Shaping a nanobody against ubiquitin-related modifier 1

The target is ubiquitin-related modifier 1 from Verticillium, a small ubiquitin-like protein. Its site combines a largely hydrophobic patch, neighbouring loops and the C-terminal tail.

Target sequence: MEETSLTVEFSGGLEMLFEDQRKHAVSIPSRSEDGQPATIAHLIDHLCKNVMKDSRKELFVLDDHIRPGILVLINDADWELEGEEAYELKAGDNILFVSTLHGG

Starting nanobody: QVQLVESGGGLVQPGGSLRLSCAASGFTFSLADMNWYRQVPGQGLEWVTSINAFGLTEYADSVKGRFTVSRDNPKSTVSLQMNSLKPEDTGVYYCMAITFYRTIEKHWGQGTQVTVSS

Predicted complex (target, then binder):
Amino acid sequence: MEETSLTVEFSGGLEMLFEDQRKHAVSIPSRSEDGQPATIAHLIDHLCKNVMKDSRKELFVLDDHIRPGILVLINDADWELEGEEAYELKAGDNILFVSTLHGG
Amino acid sequence: QVQLVESGGGLVQPGGSLRLSCAASGFTFSLADMNWYRQVPGQGLEWVTSINAFGLTEYADSVKGRFTVSRDNPKSTVSLQMNSLKPEDTGVYYCMAITFYRTIEKHWGQGTQVTVSS
């Protein structure tokens, strides 16, 4: 099985769910079980199942989607510009998840 | 229904201390970001401090080093310890919760008066 290697970063307190570590080297199968290219949605599931070391999953994912109020950057671009959950992962991608601190 | 009830305000001399409390109900407190704002006489609403669901804090420059925000998730309360109070800290202090259920919503308390005067 071929894998895609990427960097995942957490900020704004989200790192607490992942051993207080900001940067993670993550390798994920390049294709899902049904043969489709791996996406941000697959990455989020992988992070919850295999990387997260805290039981408070709802601070990251709610109803199978990233919690509202978490900003997702794909190579420094807002994921809204890249297709959100459907973005196909590429080797060397940098994915940053940021929990905001206040609604000012 | 969401409720936020502030308490602990009062009259205090300059240099004194007060501890405000905000009791929350009607939402999952541990998933909410909590904020303190104040209404200073003759001025608009001013952000004072925030504490997010992870316990990370931010403070307005005017209160850094004097005010400390904390939260007690089991008791669904957020507290504001105010030390070295100055007359310019006088105002009505509001607790505000940001909830993330389906949509991002802001909920405000009714406020508690803080008066710093000789």

Numbering is sequential along each chain, not by an antibody scheme. Every structure and outcome here comes from computation, not experiment. Each variant is built on the incumbent, the best design so far, and judged against it.

The binder's Ile98, in CDR3, rests against Gly103 in the target's tail. Is predicted binding tighter or looser after Ile98Val? Neither, really. Valine makes no lasting contact, and the binder's Trp47, Leu56 and Glu58 each lose a contact with the tail. Why this costs so little is unclear, and the starting design stays.

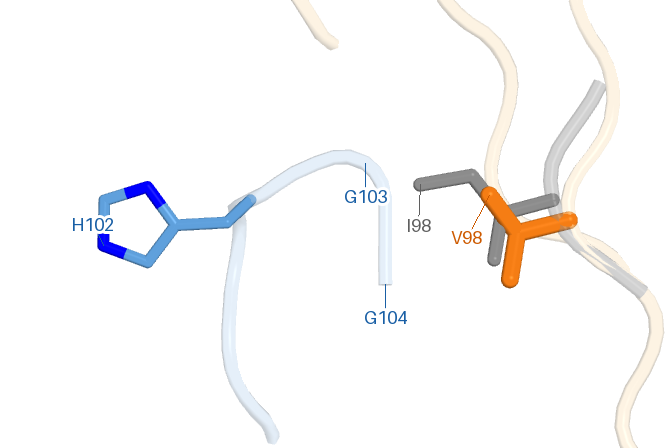
Ile98Val near target His102, Gly103 and Gly104, with the old side chain gray, the new one orange and the target blue. The close-ups each come from a single predicted structure, whose polar contacts are dashed; the discussion ignores those that don't recur across predictions.

The binder's Leu31, in CDR1, leans on target Glu58 and Leu59. Its Phe54, in CDR2, nestles among target Gly13, Leu14, Met16, Leu17, Leu59 and Ser99. Are Leu31Phe and Phe54Tyr together likely to strengthen binding? No, they probably weaken it greatly. No reliable placement emerges. Two enlarged side chains may crowd target Leu59, but their effects cannot be separated here.

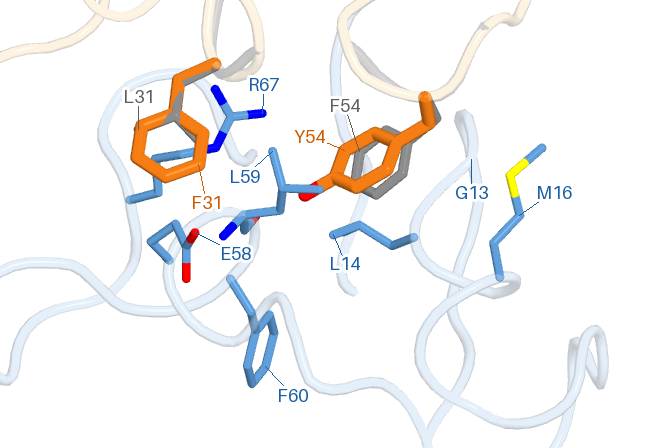
Leu31Phe and Phe54Tyr, overlaid on the earlier pose, with target Met16, Glu58 and Leu59.

In CDR2, the binder's Asn52 hydrogen-bonds to the backbone of target Gly12 and touches target Leu101, while Lys106 in CDR3 only grazes target Gly103. Is complex formation favoured or disfavoured by Asn52Gly with Lys106Gly? Disfavoured, the prediction says, and the binder's position becomes uncertain. Losing the asparagine's hydrogen bond could be responsible, as could the flexibility of two new glycines.

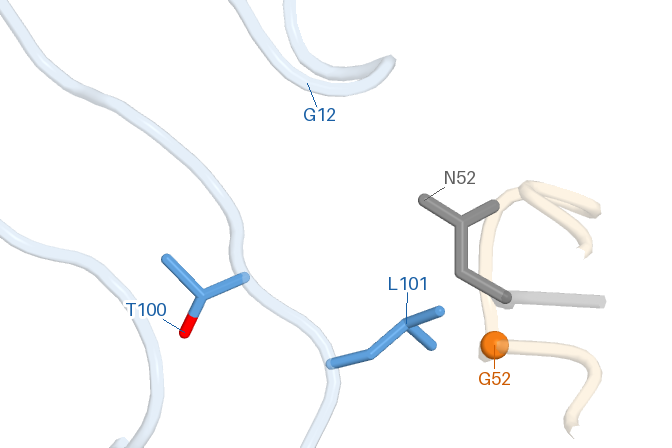
Asn52Gly beside target Gly12, Thr100 and Leu101.

The binder's Ala53, in CDR2, scarcely reaches target Leu59. What does Ala53Leu do to predicted affinity? It raises it. Leucine settles against target Leu59 and Arg67, probably covering nonpolar surface that alanine leaves open. Although the binder's Glu58 loses its hydrogen bond to target His102, this variant becomes the incumbent.

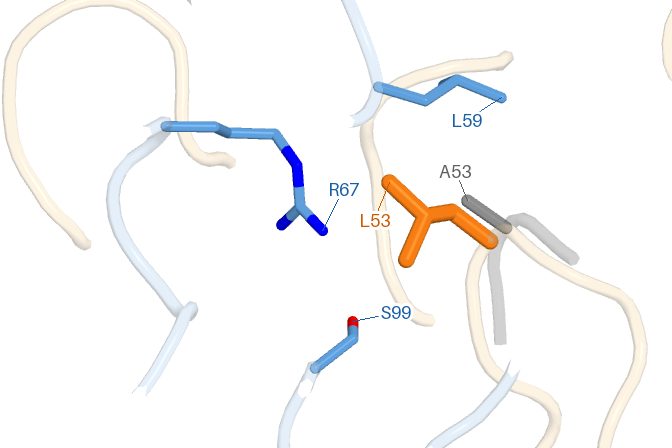
Ala53Leu with target Leu59, Arg67 and Ser99.

Consider again the binder's Asn52, bonded to target Gly12, and Phe54, in the hydrophobic patch. Tighter or looser after Asn52Tyr with Phe54Gln? Predicted to be far looser, with no dependable binding geometry. A bulky ring replaces a compact amide while a polar group replaces the ring in the patch, and either could be damaging.

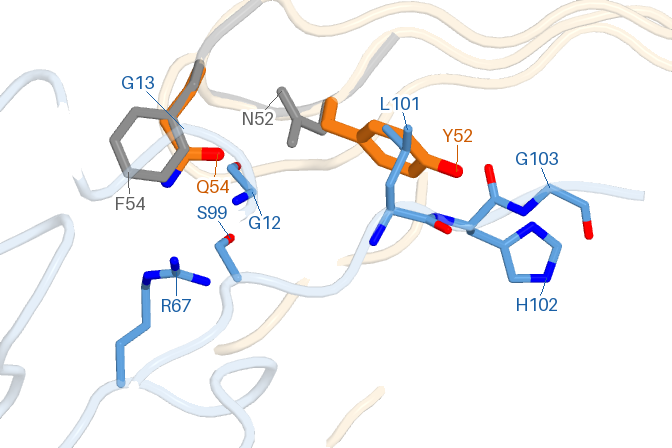
Asn52Tyr and Phe54Gln, overlaid on the earlier pose, with target Gly12, Gly13, Ser99 and Leu101.

Now take the binder's Phe54 alone, spanning the patch from target Gly13 to Ser99. Is Phe54Val likely to strengthen binding? No, it probably weakens it severely. The binder finds no convincing position. Valine is hydrophobic, but presumably too short to fill the ring's place.

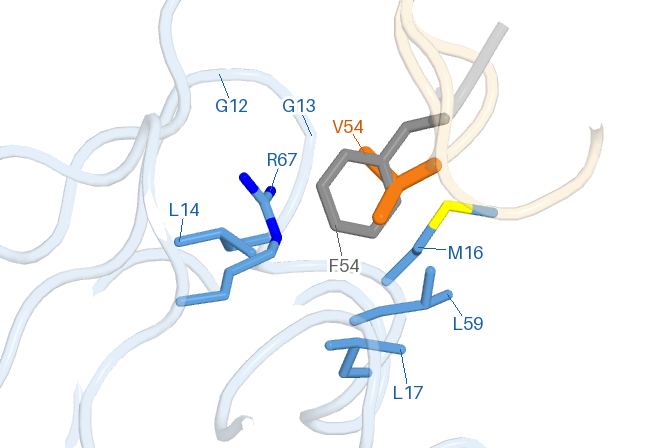
Phe54Val among target Gly13, Leu14, Met16 and Leu59.

Isoleucine offers the same patch one more carbon than valine. Is the modelled complex favoured or disfavoured by Phe54Ile? Strongly disfavoured. Isoleucine touches target Gly13, Leu14, Met16 and Leu59 but misses Leu17 and Ser99. Branching next to the backbone may put its bulk in the wrong place.

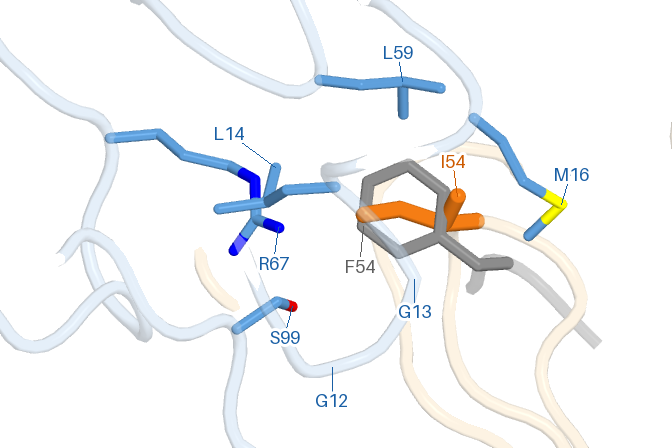
Phe54Ile among target Gly13, Leu14, Met16 and Leu59.

In CDR1, the binder's Asp33 just brushes target Thr100. What does Asp33Asn do to computed affinity? It raises it. Asparagine hydrogen-bonds to both the backbone and the side chain of target Thr100. The binder's Asn52 also bonds to that backbone, and its Arg102 forms a salt bridge with target Asp63. The amide can donate hydrogen bonds, which a charged aspartate cannot, and that probably suits the tail. This is the new incumbent.

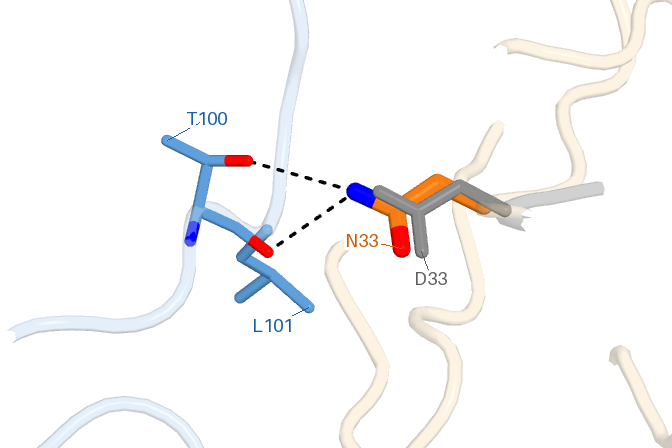
Asp33Asn beside target Thr100 and Leu101.

The binder's Phe54 still lies against the target's leucines and Met16. Tighter or looser after Phe54Thr? Much looser, by prediction, and no placement can be trusted. Threonine shares valine's short, branched shape and adds a hydroxyl, probably a poor match for this greasy surface.

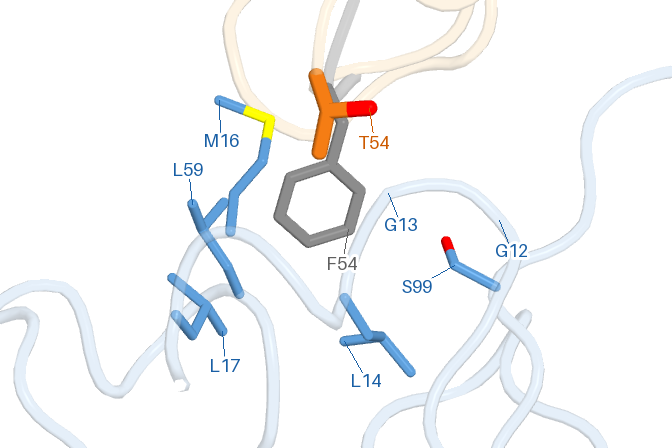
Phe54Thr, overlaid on the earlier pose, with target Leu14, Met16, Leu17 and Leu59.

Leucine branches one carbon farther out. In the patch the ring occupies, is Phe54Leu likely to strengthen binding? No, it probably weakens it, though less drastically. Leucine keeps the ring's partners except target Ser99, while the binder's Leu31 loses target Leu59. Reach seems to help without replacing a flat aromatic face.

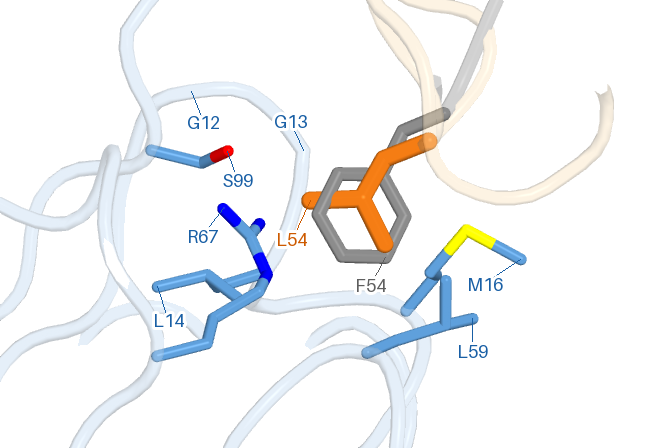
Phe54Leu among target Leu14, Met16, Leu59 and Ser99.

The binder's Leu31 lies on target Glu58 and Leu59. Is complex formation favoured or disfavoured by Leu31Lys, with that acid nearby? Disfavoured, in the model. Lysine hardly meets target Glu58, forms no salt bridge and gives up Leu59. Nonpolar packing appears to matter more here than opposite charge, and new contacts along the tail do not compensate.

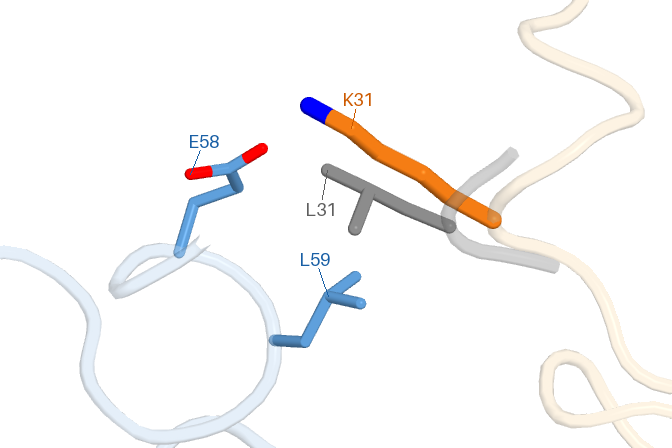
Leu31Lys beside target Glu58 and Leu59.

Methionine offers a long, flexible chain to the patch beneath the binder's Phe54. What does Phe54Met do to predicted affinity? It lowers it. Like leucine, it retains everything but target Ser99. The binder's Leu31 again leaves target Leu59, and the salt bridge to target Asp63 disappears. A flexible chain probably fills this space less well than a rigid ring.

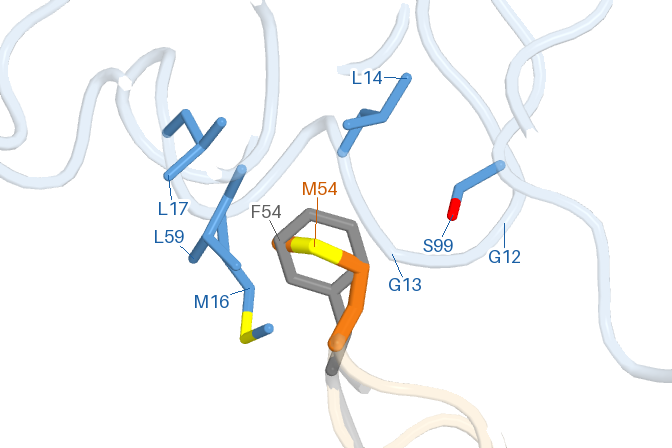
Phe54Met among target Met16, Leu17, Leu59 and Ser99.

Tyrosine brings the same ring to that patch, plus a hydroxyl. Tighter or looser after Phe54Tyr alone? Predicted looser. Tyrosine preserves all the ring's contacts and adds hydrogen bonds to target Arg67 and the backbone of target Leu59, though the binder's Asn52 loses its bond to target Thr100. The contacts do not readily explain the decline; accommodating the hydroxyl may cost more than its bonds repay.

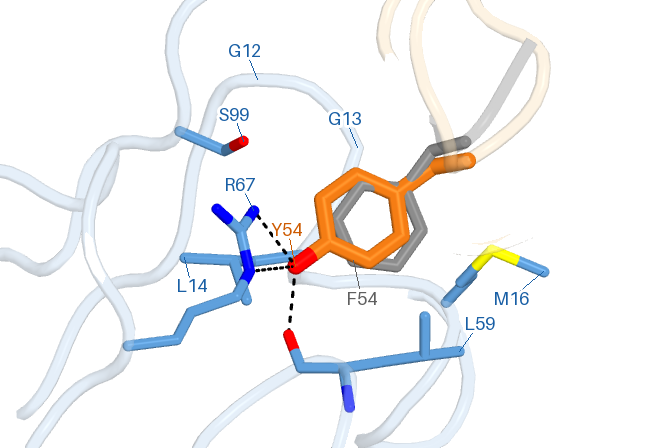
Phe54Tyr among target Leu14, Met16, Leu59 and Arg67.

The binder's Asn33 bonds to target Thr100, and its Phe100, in CDR3, covers target Pro68 and Gly69. Are Asn33Gly and Phe100Tyr together likely to strengthen binding? No, they probably weaken it. Tyrosine keeps both partners, but glycine holds nothing, and the binder's Leu31 loses target Leu59. The missing bonds to Thr100 are the likelier cause, although neither change is isolated.

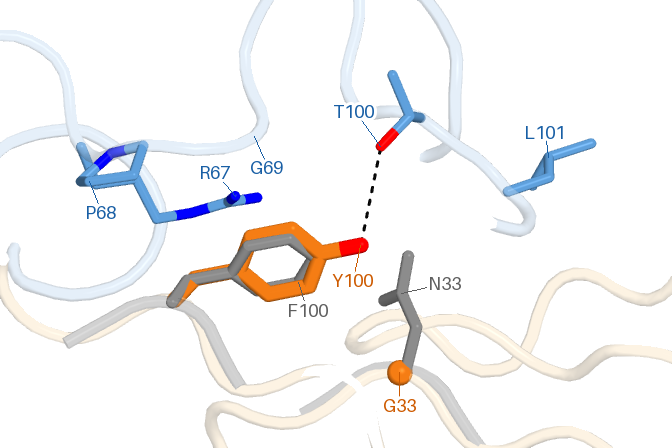
Asn33Gly and Phe100Tyr with target Pro68, Gly69 and Thr100.

The binder's Phe100 remains on target Pro68 and Gly69, while its Lys106 has no stable partner. Is the modelled complex favoured or disfavoured by Phe100Leu with Lys106Asn? Favoured, and both changes enter the incumbent. Leucine touches only Pro68, and asparagine stays free of the target. The binder's Glu58 and Ile98 regain contacts with target His102 and Gly103, but they also do so in poorer variants. The gain is therefore unexplained, and neither change can claim it alone.

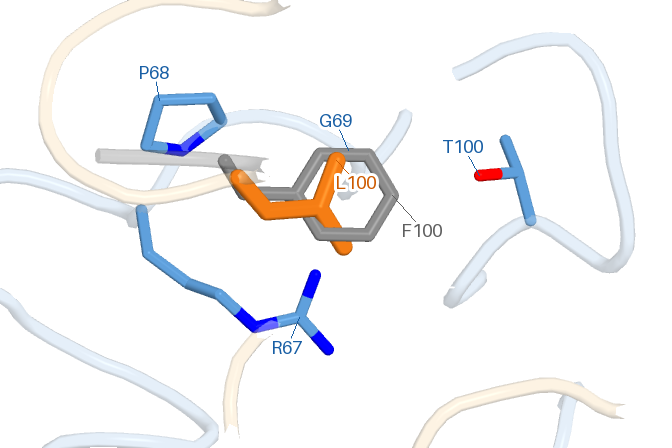
Phe100Leu beside target Arg67, Pro68 and Gly69.

The binder's Leu56, in CDR2, sits against target Gly12, Gly13 and Leu101. What does Leu56Gly do to expected affinity? It lowers it sharply. Glycine keeps none of these contacts, and backbone hydrogen bonds vanish too: from the binder's Asn33 to target Thr100, and from its Asn52 to target Gly12 and Thr100. Leucine probably holds the tail and glycine loop where those amides can reach them.

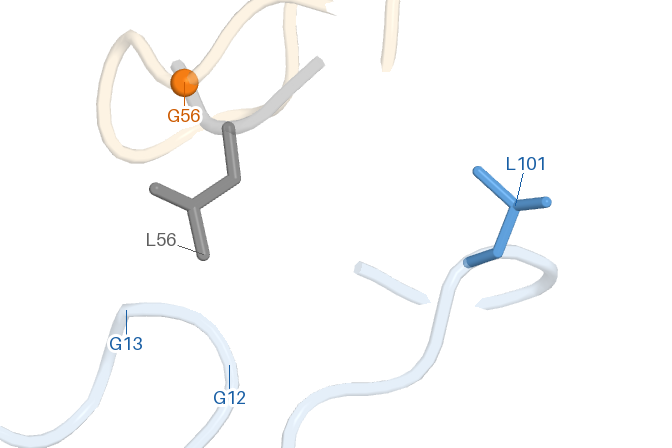
Leu56Gly beside target Gly12, Gly13 and Leu101.

The best design overall carries Asp33Asn, Ala53Leu, Phe100Leu and Lys106Asn. It is predicted to bind far better than the starting nanobody, with a confidently modelled interface.

Final nanobody: QVQLVESGGGLVQPGGSLRLSCAASGFTFSLANMNWYRQVPGQGLEWVTSINLFGLTEYADSVKGRFTVSRDNPKSTVSLQMNSLKPEDTGVYYCMAITLYRTIENHWGQGTQVTVSS

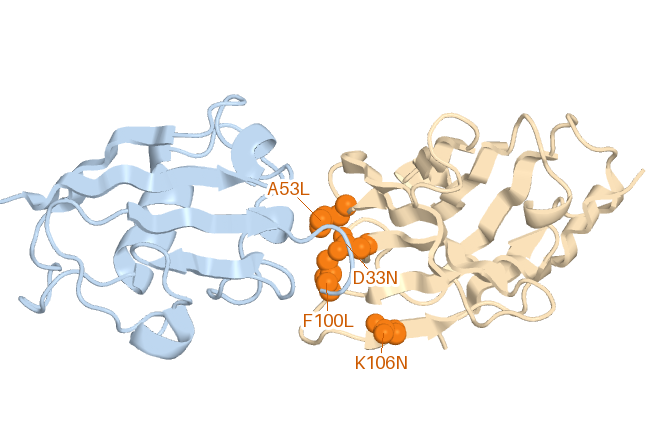
The whole final complex, with the target pale blue, the binder pale orange and side chains that differ from the start as orange spheres.

What does this target want? The predictions favour a hydrophobic core, with the binder's Phe54 in the patch around target Leu14, Met16, Leu17 and Leu59. Leucines support it: binder position 31 on target Leu59, 53 against target Arg67, and 56 between the target's glycine loop and Leu101. Neutral amides at binder positions 33 and 52 bond to target Thr100, the latter also to Gly12. In CDR3, leucine at 100 suffices against target Pro68, at least alongside Asn106, and Arg102 pairs with target Asp63.

The predictions argue against every replacement tried at binder position 54, especially valine, isoleucine and threonine, and against lysine at 31, aspartate at 33 and glycine at 56. Added hydrogen bonds or a nearby opposite charge are no guarantee of improvement where a nonpolar side chain already fits.